The starting design is a 116-residue nanobody (VHH) modelled against a CdiI immunity protein domain-containing protein from Paenibacillus. All structures and binding outcomes here are computed, with no experiment behind them.

Target sequence: MNDHIFVEMLIQYITDATPLEESLVRVIISHSSFIEMLKEDEEFVGHYPLEYWAQQVLDETVQRMRSALDALQKNN

Starting design: EVQLVESGGGLVQAGGSLRLSCAASGSISNIVMTGWYRQAPGKQRVVVASITKYGRILYSNSVKGRFTISRDNAKNTVYLQMNSLKPEDTAVYYCWLSNLLFQSYWGQGTQVTVSS

Predicted complex (target, then binder):
Amino acid sequence: MNDHIFVEMLIQYITDATPLEESLVRVIISHSSFIEMLKEDEEFVGHYPLEYWAQQVLDETVQRMRSALDALQKNN
Amino acid sequence: EVQLVESGGGLVQAGGSLRLSCAASGSISNIVMTGWYRQAPGKQRVVVASITKYGRILYSNSVKGRFTISRDNAKNTVYLQMNSLKPEDTAVYYCWLSNLLFQSYWGQGTQVTVSS
């Protein structure tokens, strides 16, 4: 399997499993550590199921939002 | 808990057709995506086709135009129509699904063998 179909599967899974719009999901995935790992070691990515990577991408997104919010609050 | 039962595999000559079926039972109200993977001897399991609960469909490039995924929601069954079969399609085909709780389930696999 090539990285294009697995990326599209991940986009479709998250879009249909969450209230997030597809366009936002595409942006999230395009900036994720999942995409970086896929470029570095496609075989490693393929050893884990789709939902593992969905959970990783979503957890990473929540953590980035929390870090950004914390940084804004410290300016006061 | 979910049970998946594949059927429809077998031996077929190149150029022939097979139709795989996968019946799902158990706790199936939360399905998000289902589909088919295949594993050829000595190779890792790869996706063939998938369909989401809203009807979004994907095919691997190697089967596009030859295979068709579909489902019958009344029977909780997903199908893979495989046309123009080639020897390189020889593999164990696994039905697969995942749900809203980030859980995945696999069938036992059904052998498809395409002779030249």
């Amino acid at each position: 399997m090539n990285d294009h179909i697995f990326v599209e599967m991940l986009i479709q899974y998250i879009t249909d499993a969450t209230p997030l719009e597809e366009s936002l999901v595409r942006v999230i995935i395009s900036h994720s550590s999942f995409i970086e790992m896929l470029k570095e070691d496609e075989e490693f990515v393929g050893h884990y199921p789709l939902e593992y990577w969905a959970q990783q991408v979503l957890d990473e997104t929540v953590q980035r939002m929390r870090s950004a919010l914390d940084a804004l609050q410290k300016n006061n | 808990e979910v049970q998946l039962v594949e059927s429809g595999g077998g031996l077929v000559q190149a150029g022939g057709s097979l139709r795989l079926s996968c019946a799902a039972s158990g706790s199936i109200s939360n399905i998000v995506m289902t589909g088919w993977y295949r594993q050829a001897p000595g190779k890792q399991r790869v996706v063939v086709a998938s369909i989401t609960k809203y009807g979004r469909i994907l095919y691997s490039n190697s089967v596009k135009g030859r295979f068709t995924i579909s489902r019958d929601n009344a029977k909780n069954t997903v199908y893979l129509q495989m046309n123009s079969l080639k020897p390189e399609d020889t593999a164990v085909y696994y039905c697969w699904l995942s749900n809203l709780l980030f859980q995945s389930y696999w069938g036992q696999g059904t052998q498809v063998t395409v002779s030249s």

Numbering is sequential along each chain, not by an antibody scheme. The binder lies across the target's helices, with CDR1 residues V32 and M33 against target Y13 and much of CDR2 gathered around target D16. Binder V47, L58 and W96 meet target M9. In CDR3, F102 rests among target Y13, E51, A54, Q55 and L58.

## Design 1: S104N

Binding is predicted to worsen sharply with S104N, so the start remains the working design. Binder S104 hydrogen-bonds to target E51 through both backbone and side chain. The larger asparagine may not fit that geometry, but the variant cannot be placed reliably, so its contacts are unknown.

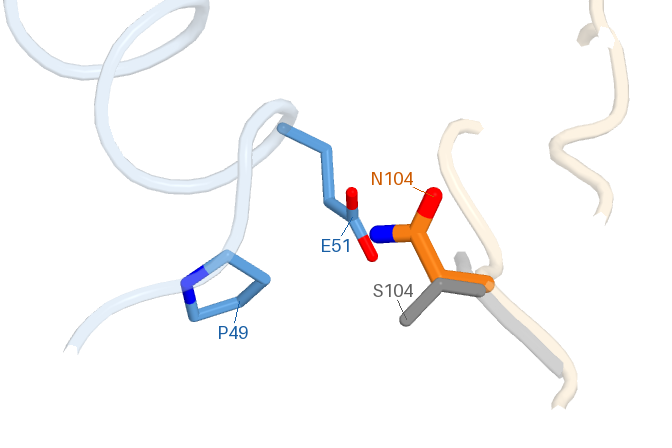
S104N is overlaid on the earlier pose, with the old side chain gray, the new one orange, and target P49 and E51 blue. In every panel, a dashed line is a polar contact in that particular model; the text goes by what most predictions agree on, which may be fewer bonds.

## Design 2: K53R

The binder bearing K53R is predicted to engage the target more tightly than the working design, and the mutation is kept. Either residue hydrogen-bonds to the backbone of target D16. Arginine gives up lysine's packing there, while binder T52 gains contact with target Q12. These small shifts do not clearly explain the gain.

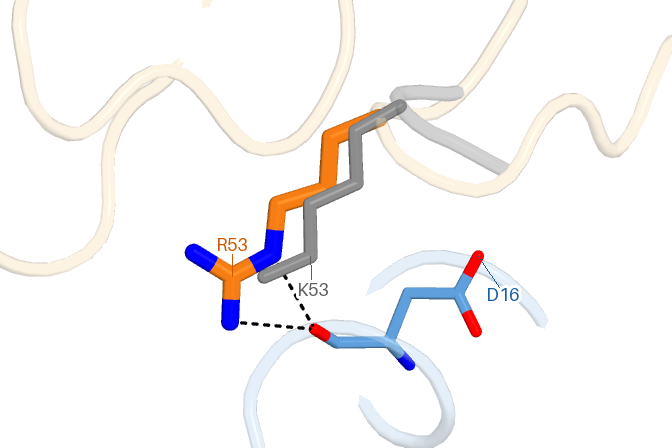
K53R is shown beside target D16.

## Design 3: L100I

With L100I, computed binding is about as strong as before, and leucine stays. Both isomers lie against target A17, suggesting that either branching pattern suits this small nonpolar contact. Binder Q44 gains a hydrogen bond to the backbone of target E43, without evident benefit.

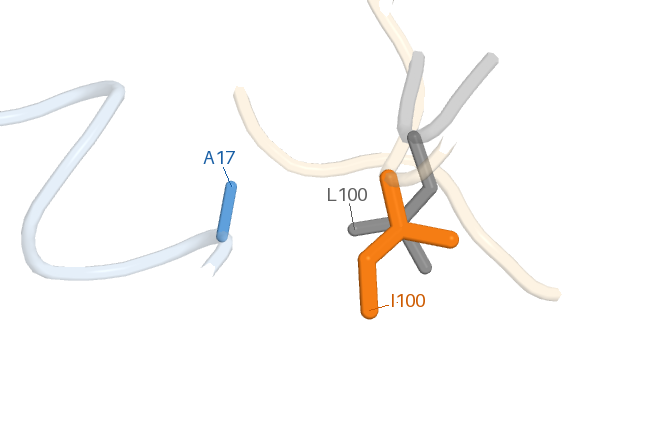
L100I is shown beside target A17.

## Design 4: L58A

Predicted binding holds with L58A, which is not adopted. Binder L58 spans target I5, E8, M9 and Q12, whereas alanine reaches only I5. New contacts may compensate: binder S50 meets target M9, and the backbone of binder I57 hydrogen-bonds to target Q12.

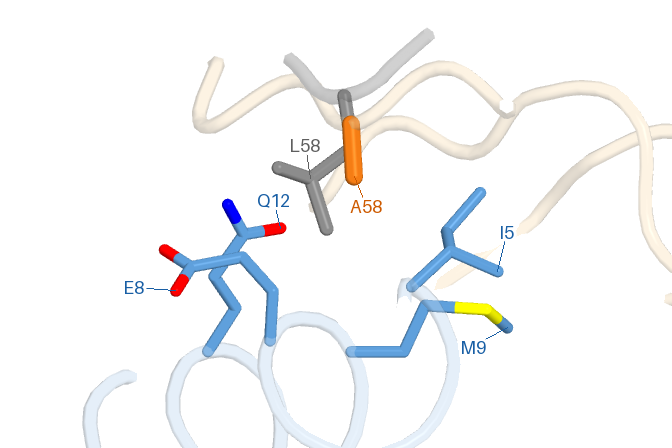
L58A is shown with target I5, E8, M9 and Q12.

## Design 5: Y59L

The Y59L binder is expected to engage about as tightly as the working design, which stands. Both side chains only graze target I5, so the ring and hydroxyl at this CDR2 position probably add little.

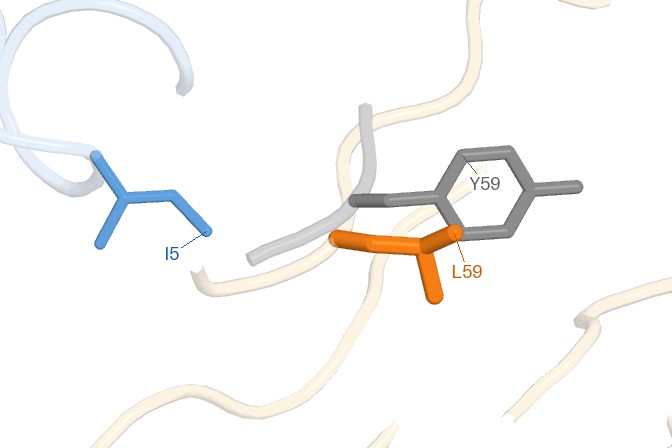
Y59L is shown near target I5.

## Design 6: Y54R

Y54R gives roughly unchanged modelled affinity and is set aside. Arginine rests against target D16 as tyrosine does, but forms no salt bridge despite their opposite charges. Binder R56 loses its packing against the same aspartate.

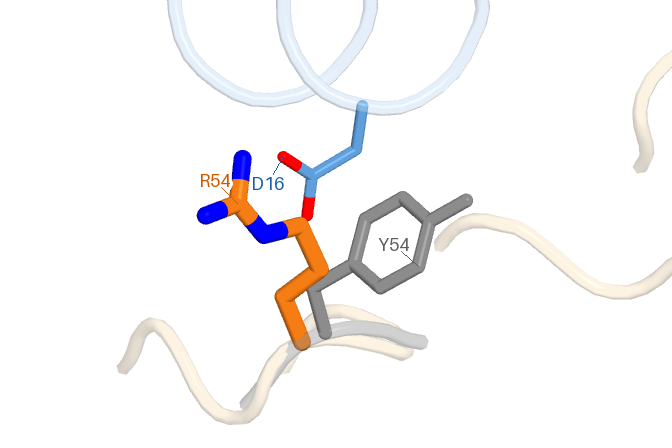
Y54R is shown beside target D16.

## Design 7: V32L

Predicted binding worsens with V32L, so valine stays. Both residues touch target Y13, D16 and A17. Binder M33 gains contact with target L50 and binder S98 hydrogen-bonds to target Y13, while binder R56 loses packing against target D16. Leucine's extra bulk may shift an already filled site, though the contacts do not establish this.

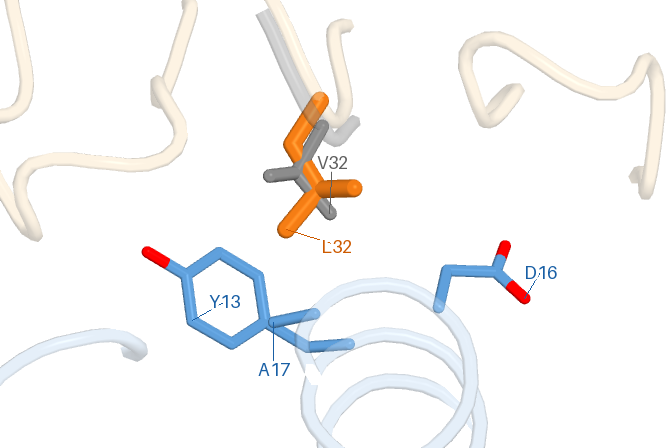
V32L is shown with target Y13, D16 and A17.

## Design 8: S98I

The binder carrying S98I is predicted to grip more tightly and becomes the working design. Serine touches only target Y13, whereas isoleucine also reaches target L50 and E51, and the backbone of binder F102 gains a hydrogen bond to that tyrosine.

Binder T52 loses packing against target Q12 and D16, and binder S104 loses its backbone hydrogen bond to target E51. Fuller nonpolar packing beside the tyrosine ring plausibly outweighs these losses.

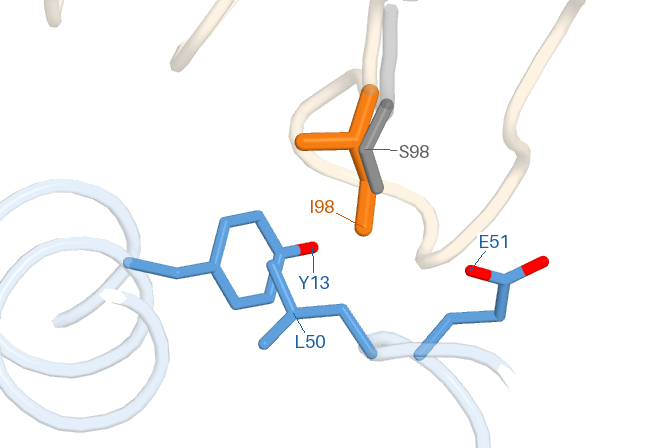
S98I is shown with target Y13, L50 and E51.

## Design 9: L58Y

With L58Y, computed binding is far weaker, and leucine is retained. No dependable bound arrangement emerges for the variant. Since alanine is tolerated here in design 4, the likely problem is a large, rigid ring crowding the space that leucine occupies against target I5, E8, M9 and Q12.

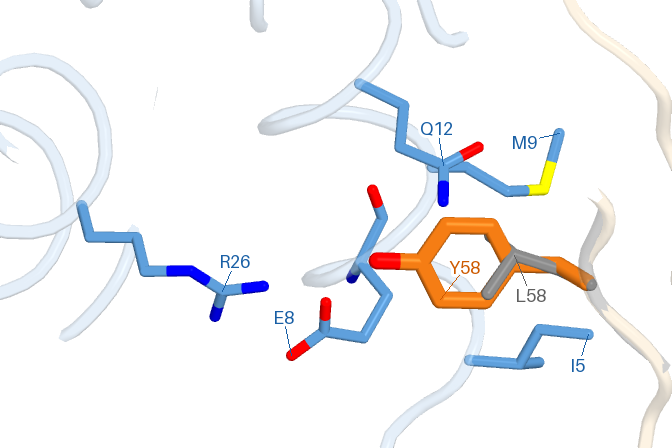
L58Y is overlaid on the earlier pose with target I5, E8, M9, Q12 and R26.

## Design 10: M33T

Binding is predicted to hold with M33T, which is not carried forward. Methionine reaches target M9, Q12 and Y13, while the shorter threonine just brushes Y13. Hydrogen bonds from binder R53 to target D16 and from binder F102 to target Y13 also disappear. The contacts do not explain why this costs so little.

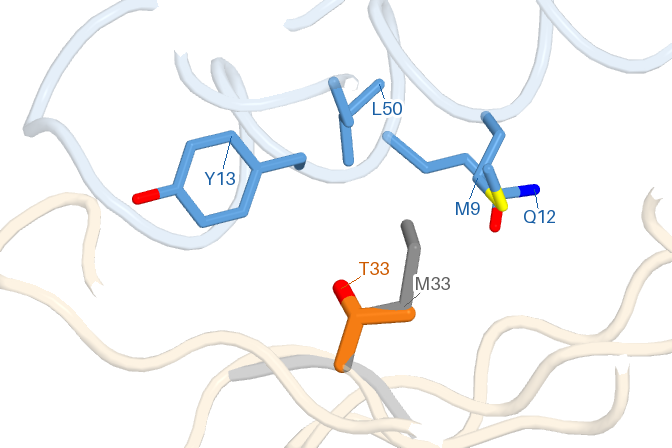
M33T is shown with target M9, Q12, Y13 and L50.

## Design 11: T52S

The T52S binder is modelled as engaging more tightly, so the mutation joins K53R and S98I in the working design. Threonine hydrogen-bonds to target D16, whereas serine sits against target Q12. Binder R53 loses its hydrogen bond to target D16, binder R56 its packing there, and binder V32 its contact with target A17.

In the binder's framework, Q44 now touches target E43 and hydrogen-bonds to its backbone and to target H47. Removing a methyl group may let the nanobody settle toward this other patch.

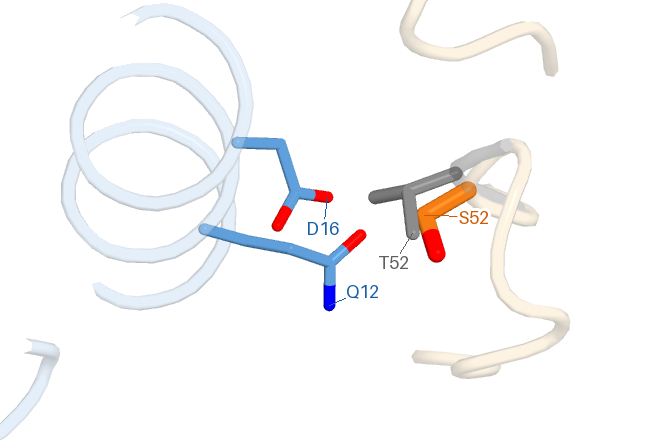
T52S is shown with target Q12 and D16.

## Design 12: Y54R

On the updated working design, Y54R leaves predicted affinity about level and is not kept. Arginine preserves tyrosine's packing against target D16 and this time adds a salt bridge. The cost of taking water away from the charges may offset their attraction.

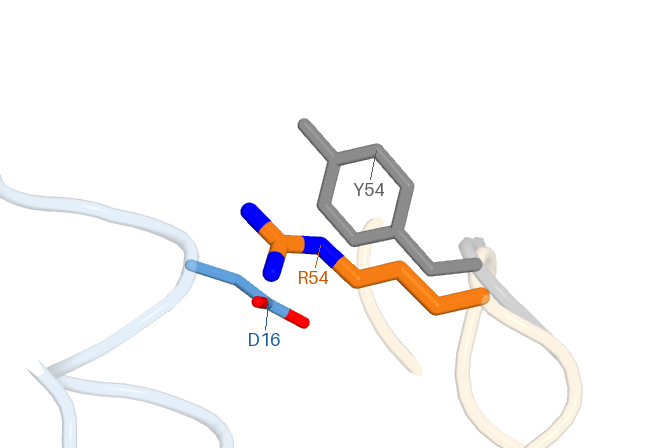
Y54R is drawn with target D16.

## Design 13: L100I

Computed binding holds when L100I is tried in this background, and leucine stays. Contact with target A17 persists, again suggesting that either isomer serves, while binder S52 loses touch with target Q12.

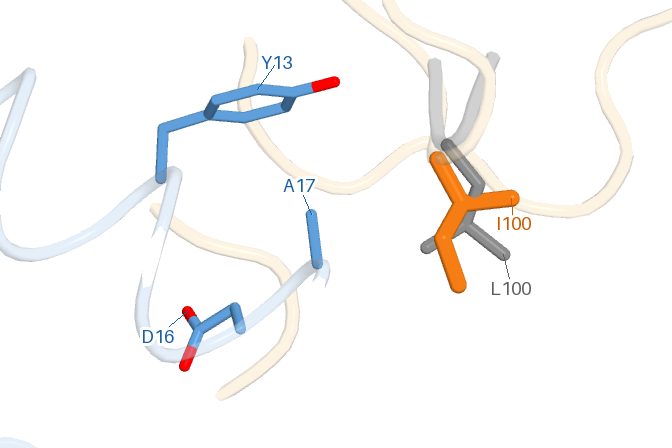
L100I is drawn with target Y13, D16 and A17.

## Design 14: L101V

The binder with L101V is expected to engage about as tightly as the working design, which is unchanged. Either side chain only skims target Y13, so shortening this CDR3 residue probably removes little from the interface.

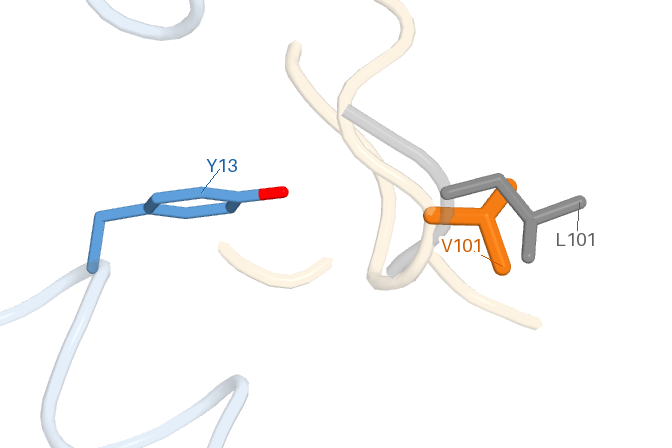
L101V is shown near target Y13.

## Design 15: Y59V

Y59V binds about as strongly in the prediction, and tyrosine is retained. Valine, like tyrosine and leucine, scarcely reaches target I5, consistent with a peripheral position. Binder S52 loses its contact with target Q12 at no apparent cost.

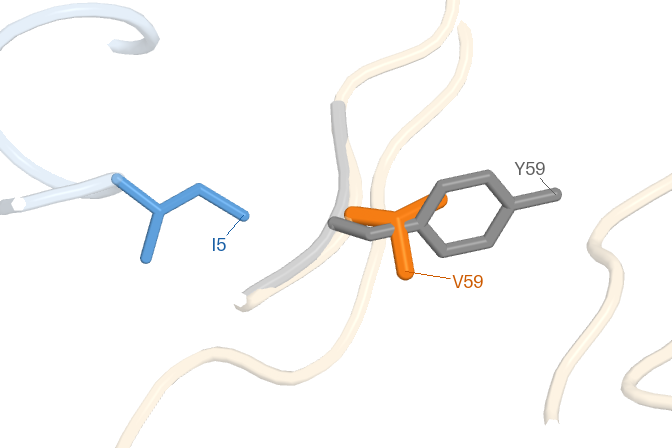
Y59V is shown near target I5.

## Design 16: W96M

Predicted binding holds with W96M, which is not adopted. Tryptophan covers target M9 and L50, whereas methionine makes only glancing contact with M9. Binder S52 loses touch with target Q12, but binder I98 picks up target L50, perhaps replacing some of the ring's nonpolar packing.

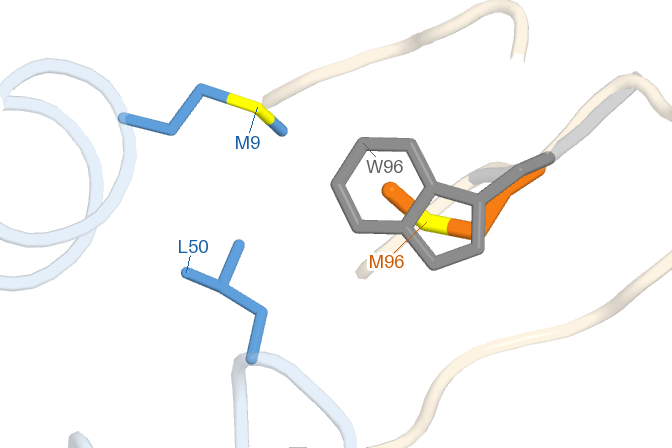
W96M is shown with target M9 and L50.

## The resulting design

The best design is K53R/S98I/T52S, with a confidently modelled interface and far better predicted binding than the start.

Final sequence: EVQLVESGGGLVQAGGSLRLSCAASGSISNIVMTGWYRQAPGKQRVVVASISRYGRILYSNSVKGRFTISRDNAKNTVYLQMNSLKPEDTAVYYCWLINLLFQSYWGQGTQVTVSS

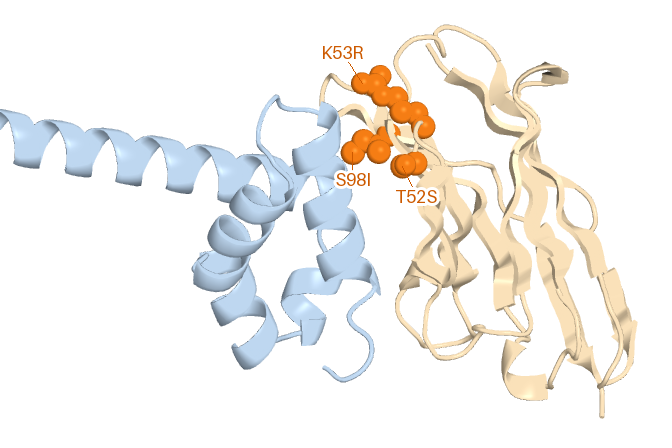
The whole final complex is shown with the target pale blue, the binder pale orange, and the side chains changed by K53R/S98I/T52S as orange spheres.

## What this target wants

The predictions favor nonpolar cover over target M9 and Y13 and the helix carrying target L50 and E51. Binder V32, I98 and F102 surround target Y13, with isoleucine preferred to serine at 98, while binder V47, L58 and W96 cover target M9. Of these, V47 and F102 are never varied, so their roles rest on contacts alone.

Among polar binder positions, the predictions favor serine over threonine at 52, arginine over lysine at 53, and serine at 104 to hydrogen-bond with target E51. Binder Q44 meets target E43 and H47, and binder R56 pairs with target E22. An added salt bridge to target D16 brings no predicted gain.

Binder positions 33, 54, 59, 96, 100 and 101 tolerate the substitutions tried, one at a time, and 58 accepts alanine. The changes to avoid all add bulk where room appears limited: leucine at 32 and, above all, tyrosine at 58 or asparagine at 104.